# Mutating a minibinder against a MORN repeat protein

The target is a MORN repeat protein from *Halteria grandinella*, or possibly one domain of it.

Target sequence: MLDGKRDGYGIVYCTSTNNDAWLYECEWKQGSPINNGRFIWIYGVKKWNQWEGPLMSDYLLTGTGSWQDEDRYSYQGQFKQGRFHGQGKYIYPNGDFYQGEWMNNNRTGQGRFTNPNVTSYDGQQKEEKQVGVHKYYEKQGVLTKKQDHK

Starting binder: MKRYTLESTLEVEDDDFLIYSINKTSNEGDVKRLPDKVFRKVKDAALEAVAKGELKEFDFEIEDDDD

Co-folded model of the target and the binder:
């Protein structure tokens, strides 16, 4: 670990023997990230995840922020310890999105799935899809792996 | 015409990982959050280093013509 007690705004790049890498850009105090920042986890050739938002001393987001990956998935909303939590909008590569409640990267409670291309028909036809039973494509594995590294 | 100079310095070498600080300066004074274009170039360099399996020092200048 760096005992240099990073202080001020800076960028840290960390790489491991497993060829993973992390890149953090944020404010540092006493060696810990604080305030809003951004960071990237690189876990393979052109495989990455990027976060932006309020960083805590656990190197993870808690509060309102965003996430995106190399395949054009993205999330904008609340995080808790790096996981989608509370209210958030999850956008699929084709432009469909889910907006609603989250817990531990899982959709929960109430939410609305939208296909924006369908809502371009005349009238107010089905801006909202039926919700609560849609299959959820899992991205939690990526966030869990991030918790294993700094 | 802002120019950013970014240079990595190895801070920690461990059996399991390496940690670099990336030092940044600009020709216009103190540097805080990098412009997105500049940050994207740092990200691209990191992606290339991982793809090549290289432990990479970062040493480049980037011009940002937004200002």
């Amino acid at each position: 670990m760096l005992d240099g007690k990073r202080d001020g705004y800076g960028i840290v790049y960390c790489t491991s023997t497993n060829n993973d890498a992390w890149l953090y850009e944020c404010e540092w105090k006493q060696g810990s990230p604080i305030n809003n920042g951004r960071f990237i986890w690189i876990y393979g050739v052109k495989k990455w995840n990027q976060w932006e938002g309020p960083l805590m001393s656990d190197y993870l987001l808690t509060g309102t922020g965003s996430w995106q990956d190399e395949d054009r998935y993205s999330y904008q909303g609340q995080f808790k310890q790096g996981r989608f939590h509370g209210q958030g909008k999850y956008i699929y590569p084709n432009g469909d999105f889910y907006q609603g409640e989250w817990m531990n990267n899982n959709r929960t409670g109430q939410g609305r799935f939208t296909n924006p291309n369908v809502t371009s028909y005349d009238g107010q036809q089905k801006e909202e899809k039926q919700v609560g039973v849609h299959k959820y494509y899992e991205k939690q594995g990526v966030l869990t792996k991030k918790q294993d590294h700094k | 015409m802002k120019r950013y100079t970014l240079e990595s310095t190895l801070e920690v070498e461990d059996d399991d990982f390496l940690i670099y600080s990336i030092n940044k300066t600009s020709n216009e004074g103190d540097v805080k959050r990098l412009p997105d274009k500049v940050f994207r170039k740092v990200k691209d360099a990191a992606l290339e280093a991982v793809a090549k399996g290289e432990l990479k020092e970062f040493d480049f200048e980037i011009e940002d013509d937004d200002d």

All structures here are models, and each mutation's effect on binding is computed rather than measured.

## The second strand and the helix face

The first variant, L18V/K43T, performs about as well in silico as the starting binder, which remains the parent sequence, the best design so far. On the binder's second strand, V18 keeps the backbone hydrogen bond to target T15 but loses the side-chain packing. On the helix, T43 still touches target I40 but gives up lysine's contact with W48 and hydrogen bond to Q50. These interactions appear dispensable here.

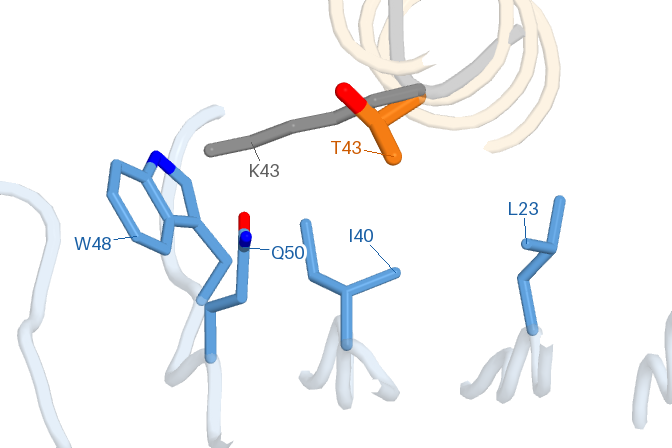
K43T near target I40, W48 and Q50, with the old side chain gray, the new one orange and target residues blue. Dashes in these pictures mark polar contacts in a single prediction; a bond that most other predictions lack is treated as absent in the text.

L34Y/F39Y is predicted to destabilize the complex severely, and no reliable binding geometry emerges. In the parent, loop residue L34 lies against target I11 and E25, while helix residue F39 covers target L23, E25, R38 and I40. Tyrosine adds bulk and a polar hydroxyl at both sites, which this largely nonpolar packing may not accommodate.

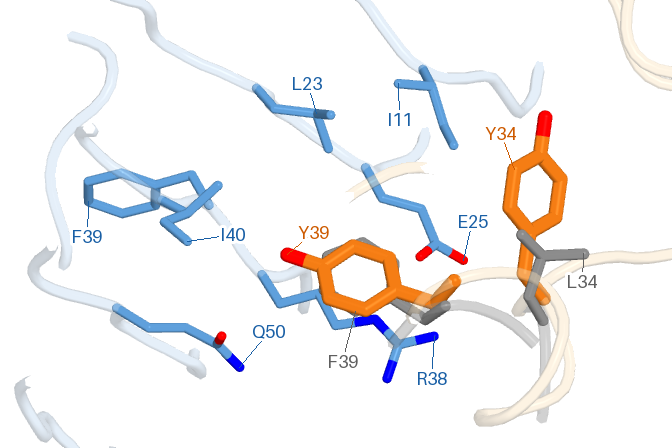
L34Y and F39Y near target I11, L23, E25, R38 and I40.

For F39K/L55I, the predicted effect is strongly negative, again without a dependable placement of the binder. Loop residue L55 only grazes target T15, so suspicion falls on F39K, which would bring a positive charge to the greasy surface beside target R38. The pairing leaves this unproven.

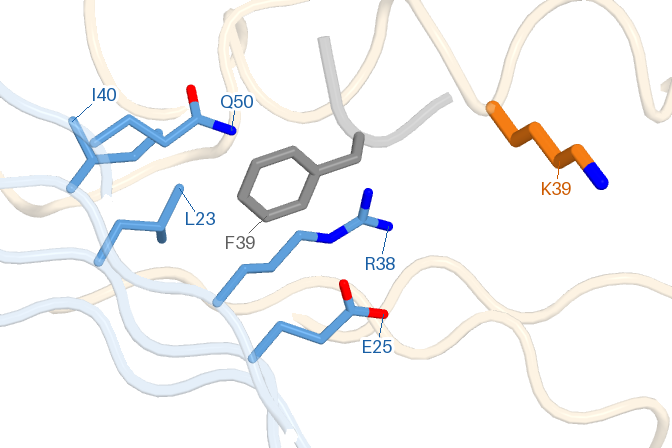
F39K, superimposed on the parent's pose, near target L23, E25, R38 and I40.

## The strands near target R6

L18R/S21Y outperforms the parent in silico and becomes the new parent sequence. R18 keeps the backbone bond to target T15, though not leucine's packing. Y21 trades serine's hydrogen bond to target R6 for packing against R6 and G10. Glycine leaves room that a flat ring can fill, a plausible source of the gain. Binder E11 also gains contact with target R6, and binder V50 with target G44.

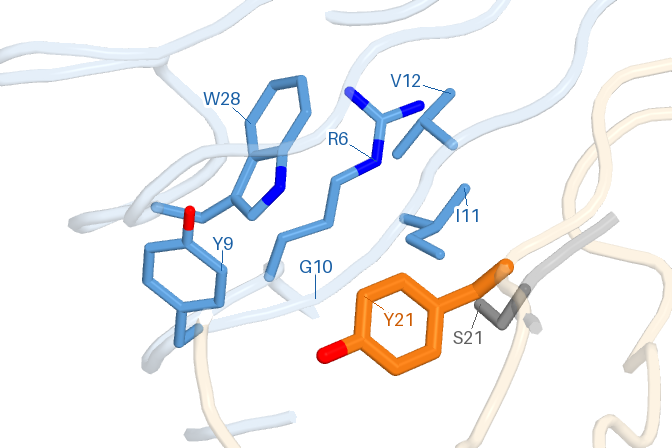
S21Y near target R6, G10, V12 and W28.

I19D/A46I leaves predicted binding essentially unchanged and is not kept. On the strand, D19 still touches target C14 and adds a salt bridge to R6. On the helix, I46 extends beyond target Y13 to L23 and I42. However, binder Y21 loses target R6, F39 loses E25 and V42 loses L23, so gains and losses may cancel.

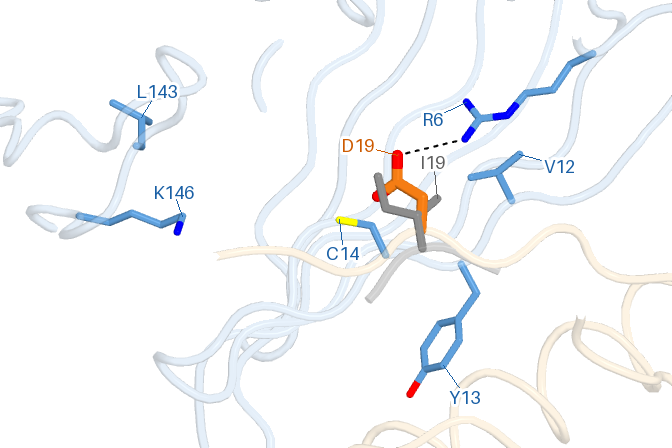
I19D near target R6, V12 and C14.

The predicted effect of E11Q/P35E is sharply negative, and the binder cannot be placed with confidence. E11, on the first strand, packs against target M1 and R6 and forms a salt bridge with R6, which neutral glutamine cannot do. P35 scarcely meets target R38, but proline may hold the loop before the helix in shape. Either loss could be responsible.

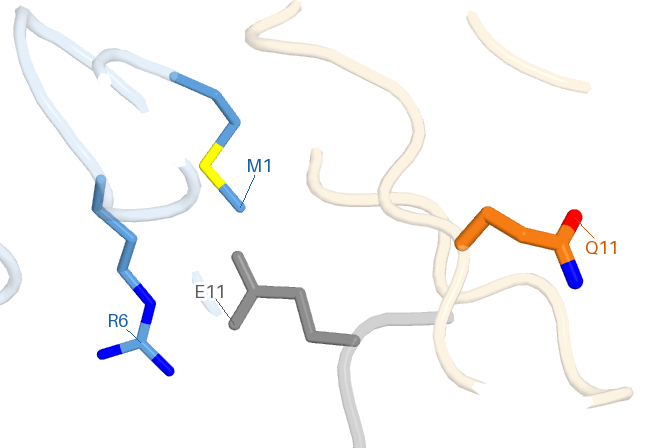
E11Q, overlaid on the parent's pose, beside target M1 and R6.

## The loops and the end of the helix

K32L/E54A underperforms by a wide margin in silico. Both positions lie in loops. K32 rests on target Y9, whereas L32 makes no lasting contact, and neither does E54 or A54. The binder shifts, and its R33, A46 and V50 lose target Y9, Y13 and G44, respectively. The local contacts do not explain so large an effect.

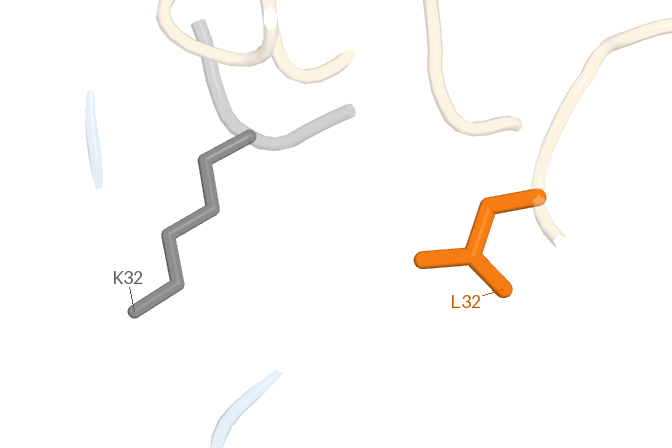
K32L, with the parent binder superimposed on the new pose and no target residue near enough to draw.

D16S/D36H is predicted to destabilize the complex. In the loop, S16 keeps the backbone-to-backbone bond with target T17 but loses a further hydrogen bond to it. On the helix, H36 only brushes target R38, with which aspartate forms a salt bridge. Removing these acidic side chains probably costs useful polar interactions, though their shares cannot be separated.

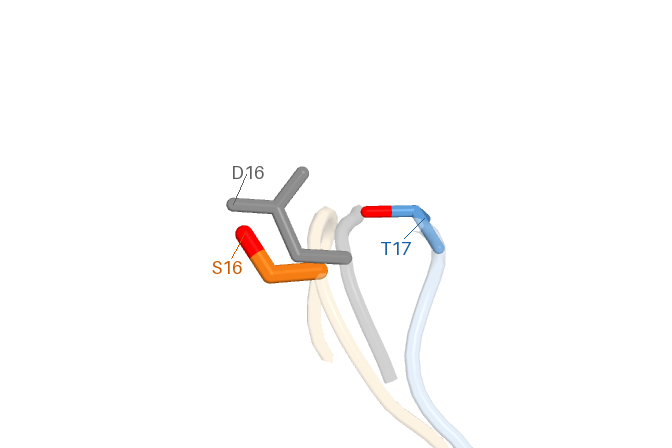
D16S beside target T17.

With A46G/V50L, the predicted effect is strongly negative. G46 loses alanine's packing against target Y13, and glycine also tends to weaken helices. One turn along, L50 keeps target N19 and I42 while exchanging G44 for D20. Lost packing and a looser helix make A46G the likelier cause.

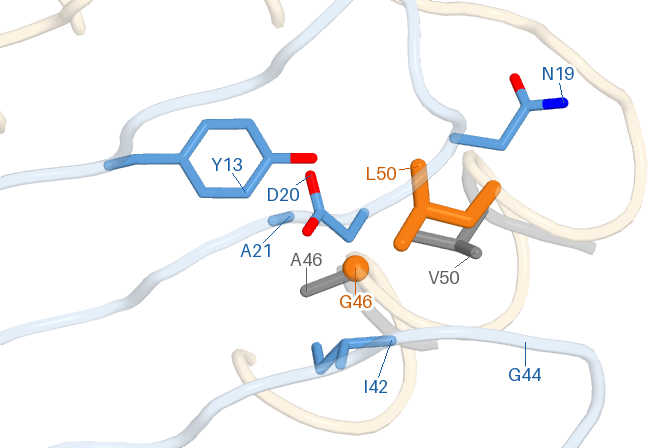
A46G and V50L near target Y13, N19, D20, I42 and G44.

## Position 21 and the rim of the interface

Y21F/K24A is predicted to stabilize the complex and is adopted as the parent sequence. F21 retains target R6 and G10 and now reaches V12 and W28, nonpolar neighbors that may favor a ring without a hydroxyl. Further along the strand, A24 packs against target Y9, which lysine only skims. Binder V31 also meets Y9, while binder K32 and R33 leave it. Either mutation may contribute.

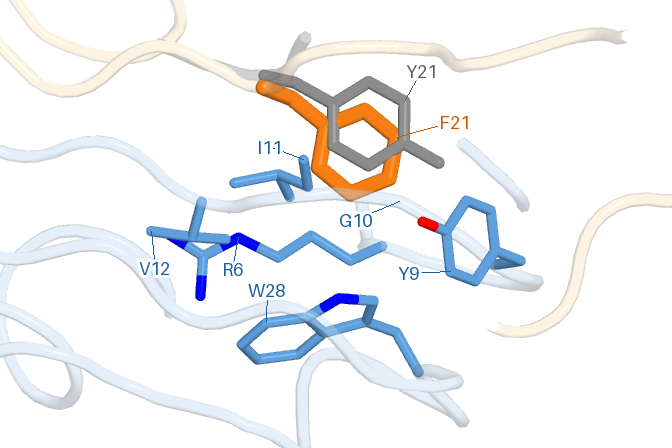
Y21F near target R6, G10, V12 and W28.

V50T/L55A has a neutral predicted effect and is set aside. T50, similar in shape to valine, keeps target N19 and I42 but loses G44. A55 gives up leucine's packing against target T15 and S16. This edge of the interface seems to tolerate both a hydroxyl and a smaller side chain.

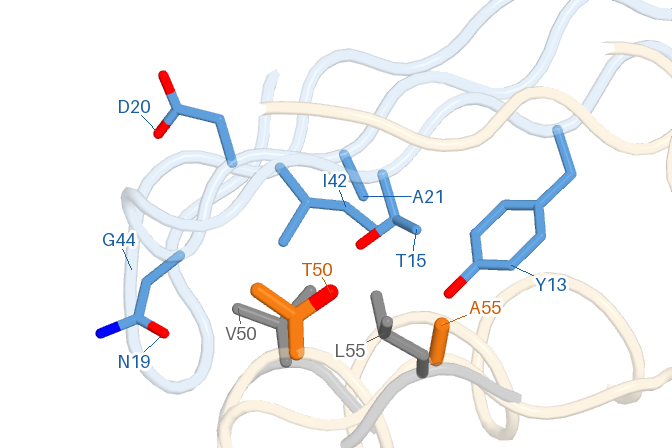
V50T and L55A near target T15, N19, I42 and G44.

F21L/R33Y underperforms the parent in silico. L21 makes only glancing contact with target I11 and V12, losing the ring's broad coverage. In the loop, Y33 packs against target E25. This ends arginine's close approach to the like-charged target R38, but also its packing there and its salt bridge to E52. Both losses could matter.

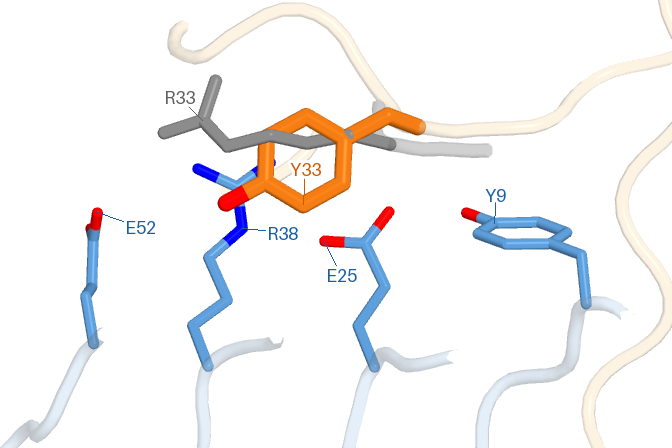
R33Y near target E25, R38 and E52.

D14Y/V50L performs on a par with the parent in silico and is not retained. Position 14, on the first strand, has no persistent target contact with either side chain. L50 again exchanges target G44 for D20, and binder A51 loses target V45. The tolerance of leucine here strengthens the inference that A46G drove the earlier decline.

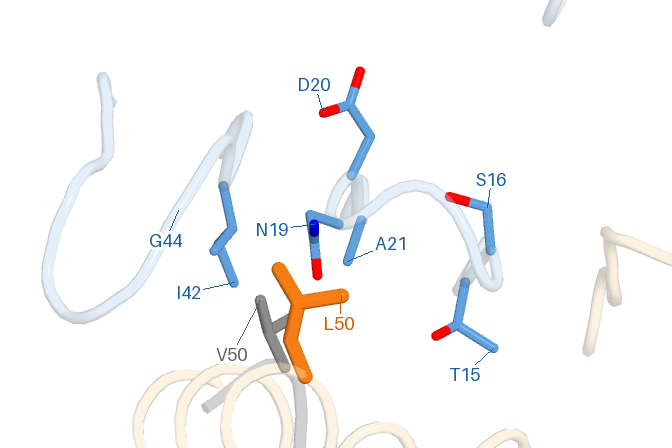
V50L near target N19, D20, I42 and G44.

## The helix against target R38 and I40

F39D/V42M is predicted to destabilize the complex greatly. D39 gains a salt bridge to target R38, but sits near the like-charged E25 and abandons phenylalanine's packing, including that on I40. M42 keeps target L23 and adds I11, while binder R33 and L34 lose interactions with target R38. A salt bridge seems a poor substitute for nonpolar cover at position 39, although methionine may share the blame.

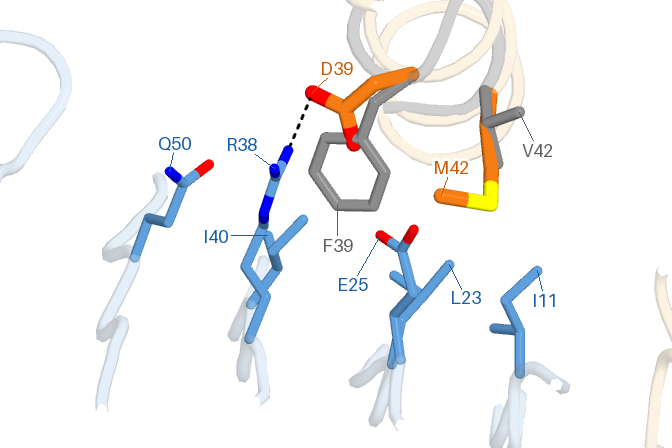
F39D and V42M near target I11, L23, E25, R38 and I40.

For Y20W/K43L, the predicted effect is negative. W20 preserves the strand's backbone bond and packing with target Y13. L43 keeps target I40 but loses W48 and Q50, and binder R33 stops packing against target R38. Because T43 loses the same partners without an evident penalty, those losses alone do not explain the result, and tryptophan's bulk may play a part.

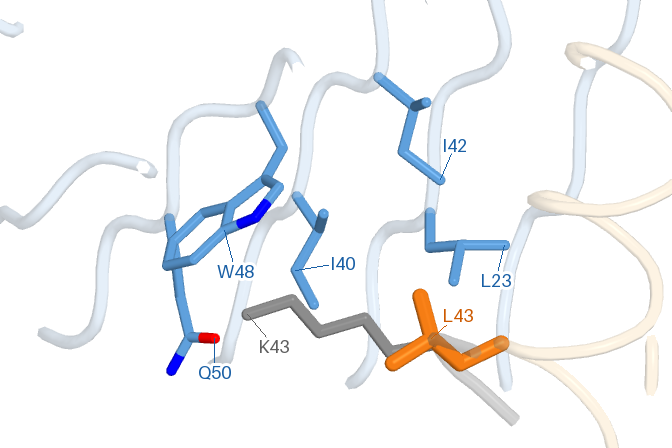
K43L near target I40, W48 and Q50.

F39L/F58L outperforms the parent sequence in silico and replaces it. L39 packs against target R38 and I40 but no longer touches E25. In the loop after the helix, L58 lies against target Y13 as phenylalanine does. Neither site appears to need a ring, and leucine keeps both nonpolar. With no new contacts, the reason for the improvement is unclear.

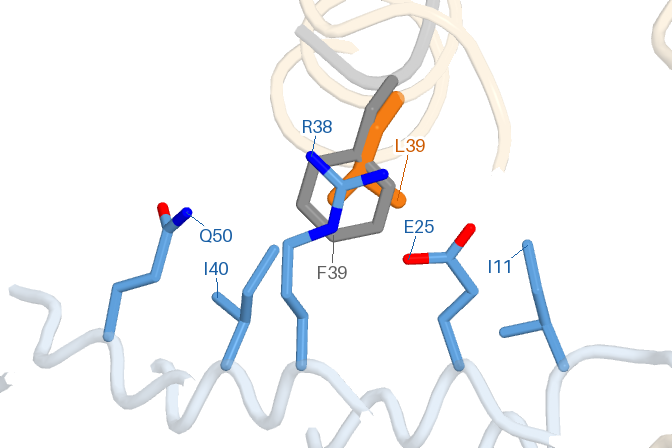
F39L near target E25, R38 and I40.

## The second strand and the flanking loops

F21S/L58F, which restores two starting residues, is predicted to destabilize the complex. S21 hardly reaches target R6 and I11, whereas F21 covers these along with G10, V12 and W28. Binder A24 and L34 also lose interactions with target Y9. F58 still packs against target Y13, so the missing ring at position 21 is the more visible explanation.

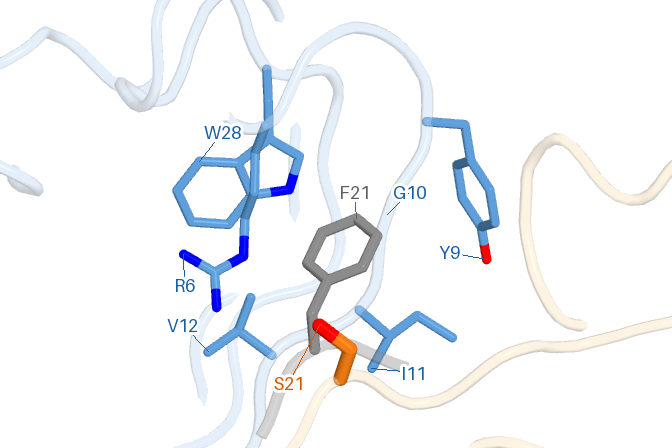
F21S near target R6, G10, I11, V12 and W28.

F21K/K56L makes little predicted difference, and the parent sequence stands. K21 merely grazes target I11, while loop residue L56 packs against target Y13, which K56 scarcely touches. Binder L34 also gains target I11 and E25. These additions may offset the lost packing, and the result suggests that a ring at position 21 is not indispensable.

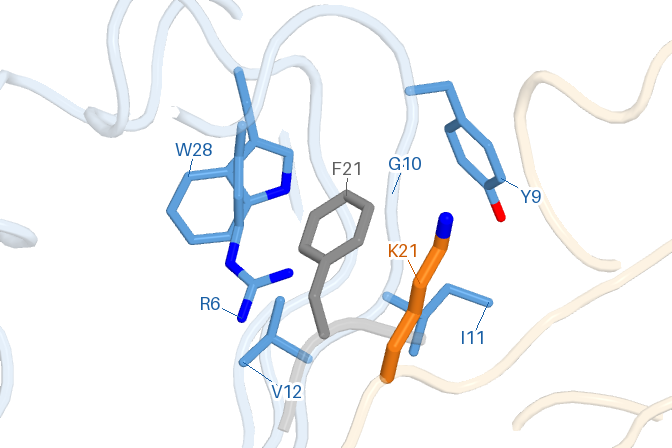
F21K near target R6, G10, I11, V12 and W28.

K32S/V50L is likewise neutral in silico and is not carried forward. S32 loses lysine's contact with target E27 and only skims Y9. L50 once more swaps target G44 for D20, while binder K43 loses its bond to target Q50 and binder L47 leaves target W48. Lysine at position 32 therefore seems unnecessary in this parent, despite the earlier result with K32L/E54A.

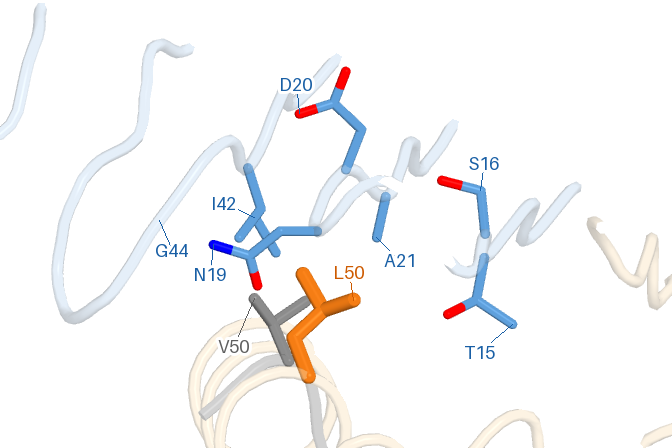
V50L near target N19, D20, I42 and G44.

## What the target wants from a binder

The best design carries L18R/S21F/K24A/F39L/F58L relative to the start. It far outperforms the starting binder in silico, and its interface is predicted with confidence.

Final binder: MKRYTLESTLEVEDDDFRIYFINATSNEGDVKRLPDKVLRKVKDAALEAVAKGELKELDFEIEDDDD

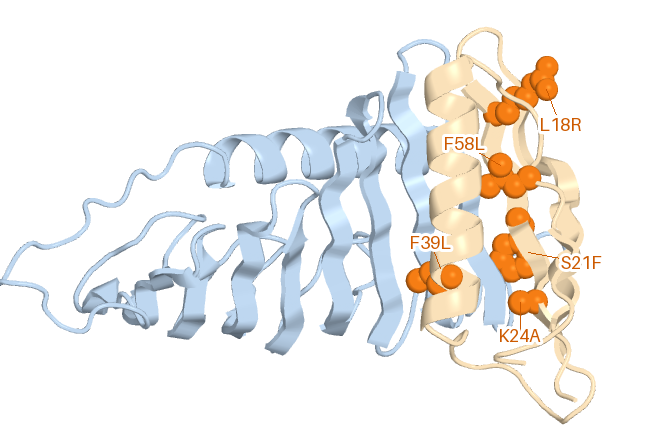
The final complex, with the target pale blue, the binder pale orange and side chains that differ from the start as orange spheres.

The predictions favor a binder that pairs a strand with the target and lays a helix beside it. Binder residues 16, 18, 20 and 22 form backbone bonds with target T17, T15, Y13 and I11. Position 18 accepts varied side chains. At position 21, phenylalanine gives the broadest coverage, from target R6 and G10 across to V12 and W28, and it is favored together with alanine at position 24, against target Y9.

On the helix, the models prefer a nonpolar residue at position 39, over target R38 and I40, with leucine there and at 58 the best combination tried. Binder V42, A46 and L47 continue the nonpolar face across target L23, Y13, I42 and W48. Position 50 is more permissive, accepting valine, threonine or leucine. Around these contacts, the favored designs keep salt bridges from binder E11, R33 and D36 to target R6, E52 and R38, respectively.

The predictions argue against charge or tyrosine at position 39, glycine at 46, loss of those salt bridges, and replacement of L34 or P35 in the loop before the helix. Each of these cautions rests on paired mutations, so the individual contributions remain inferences.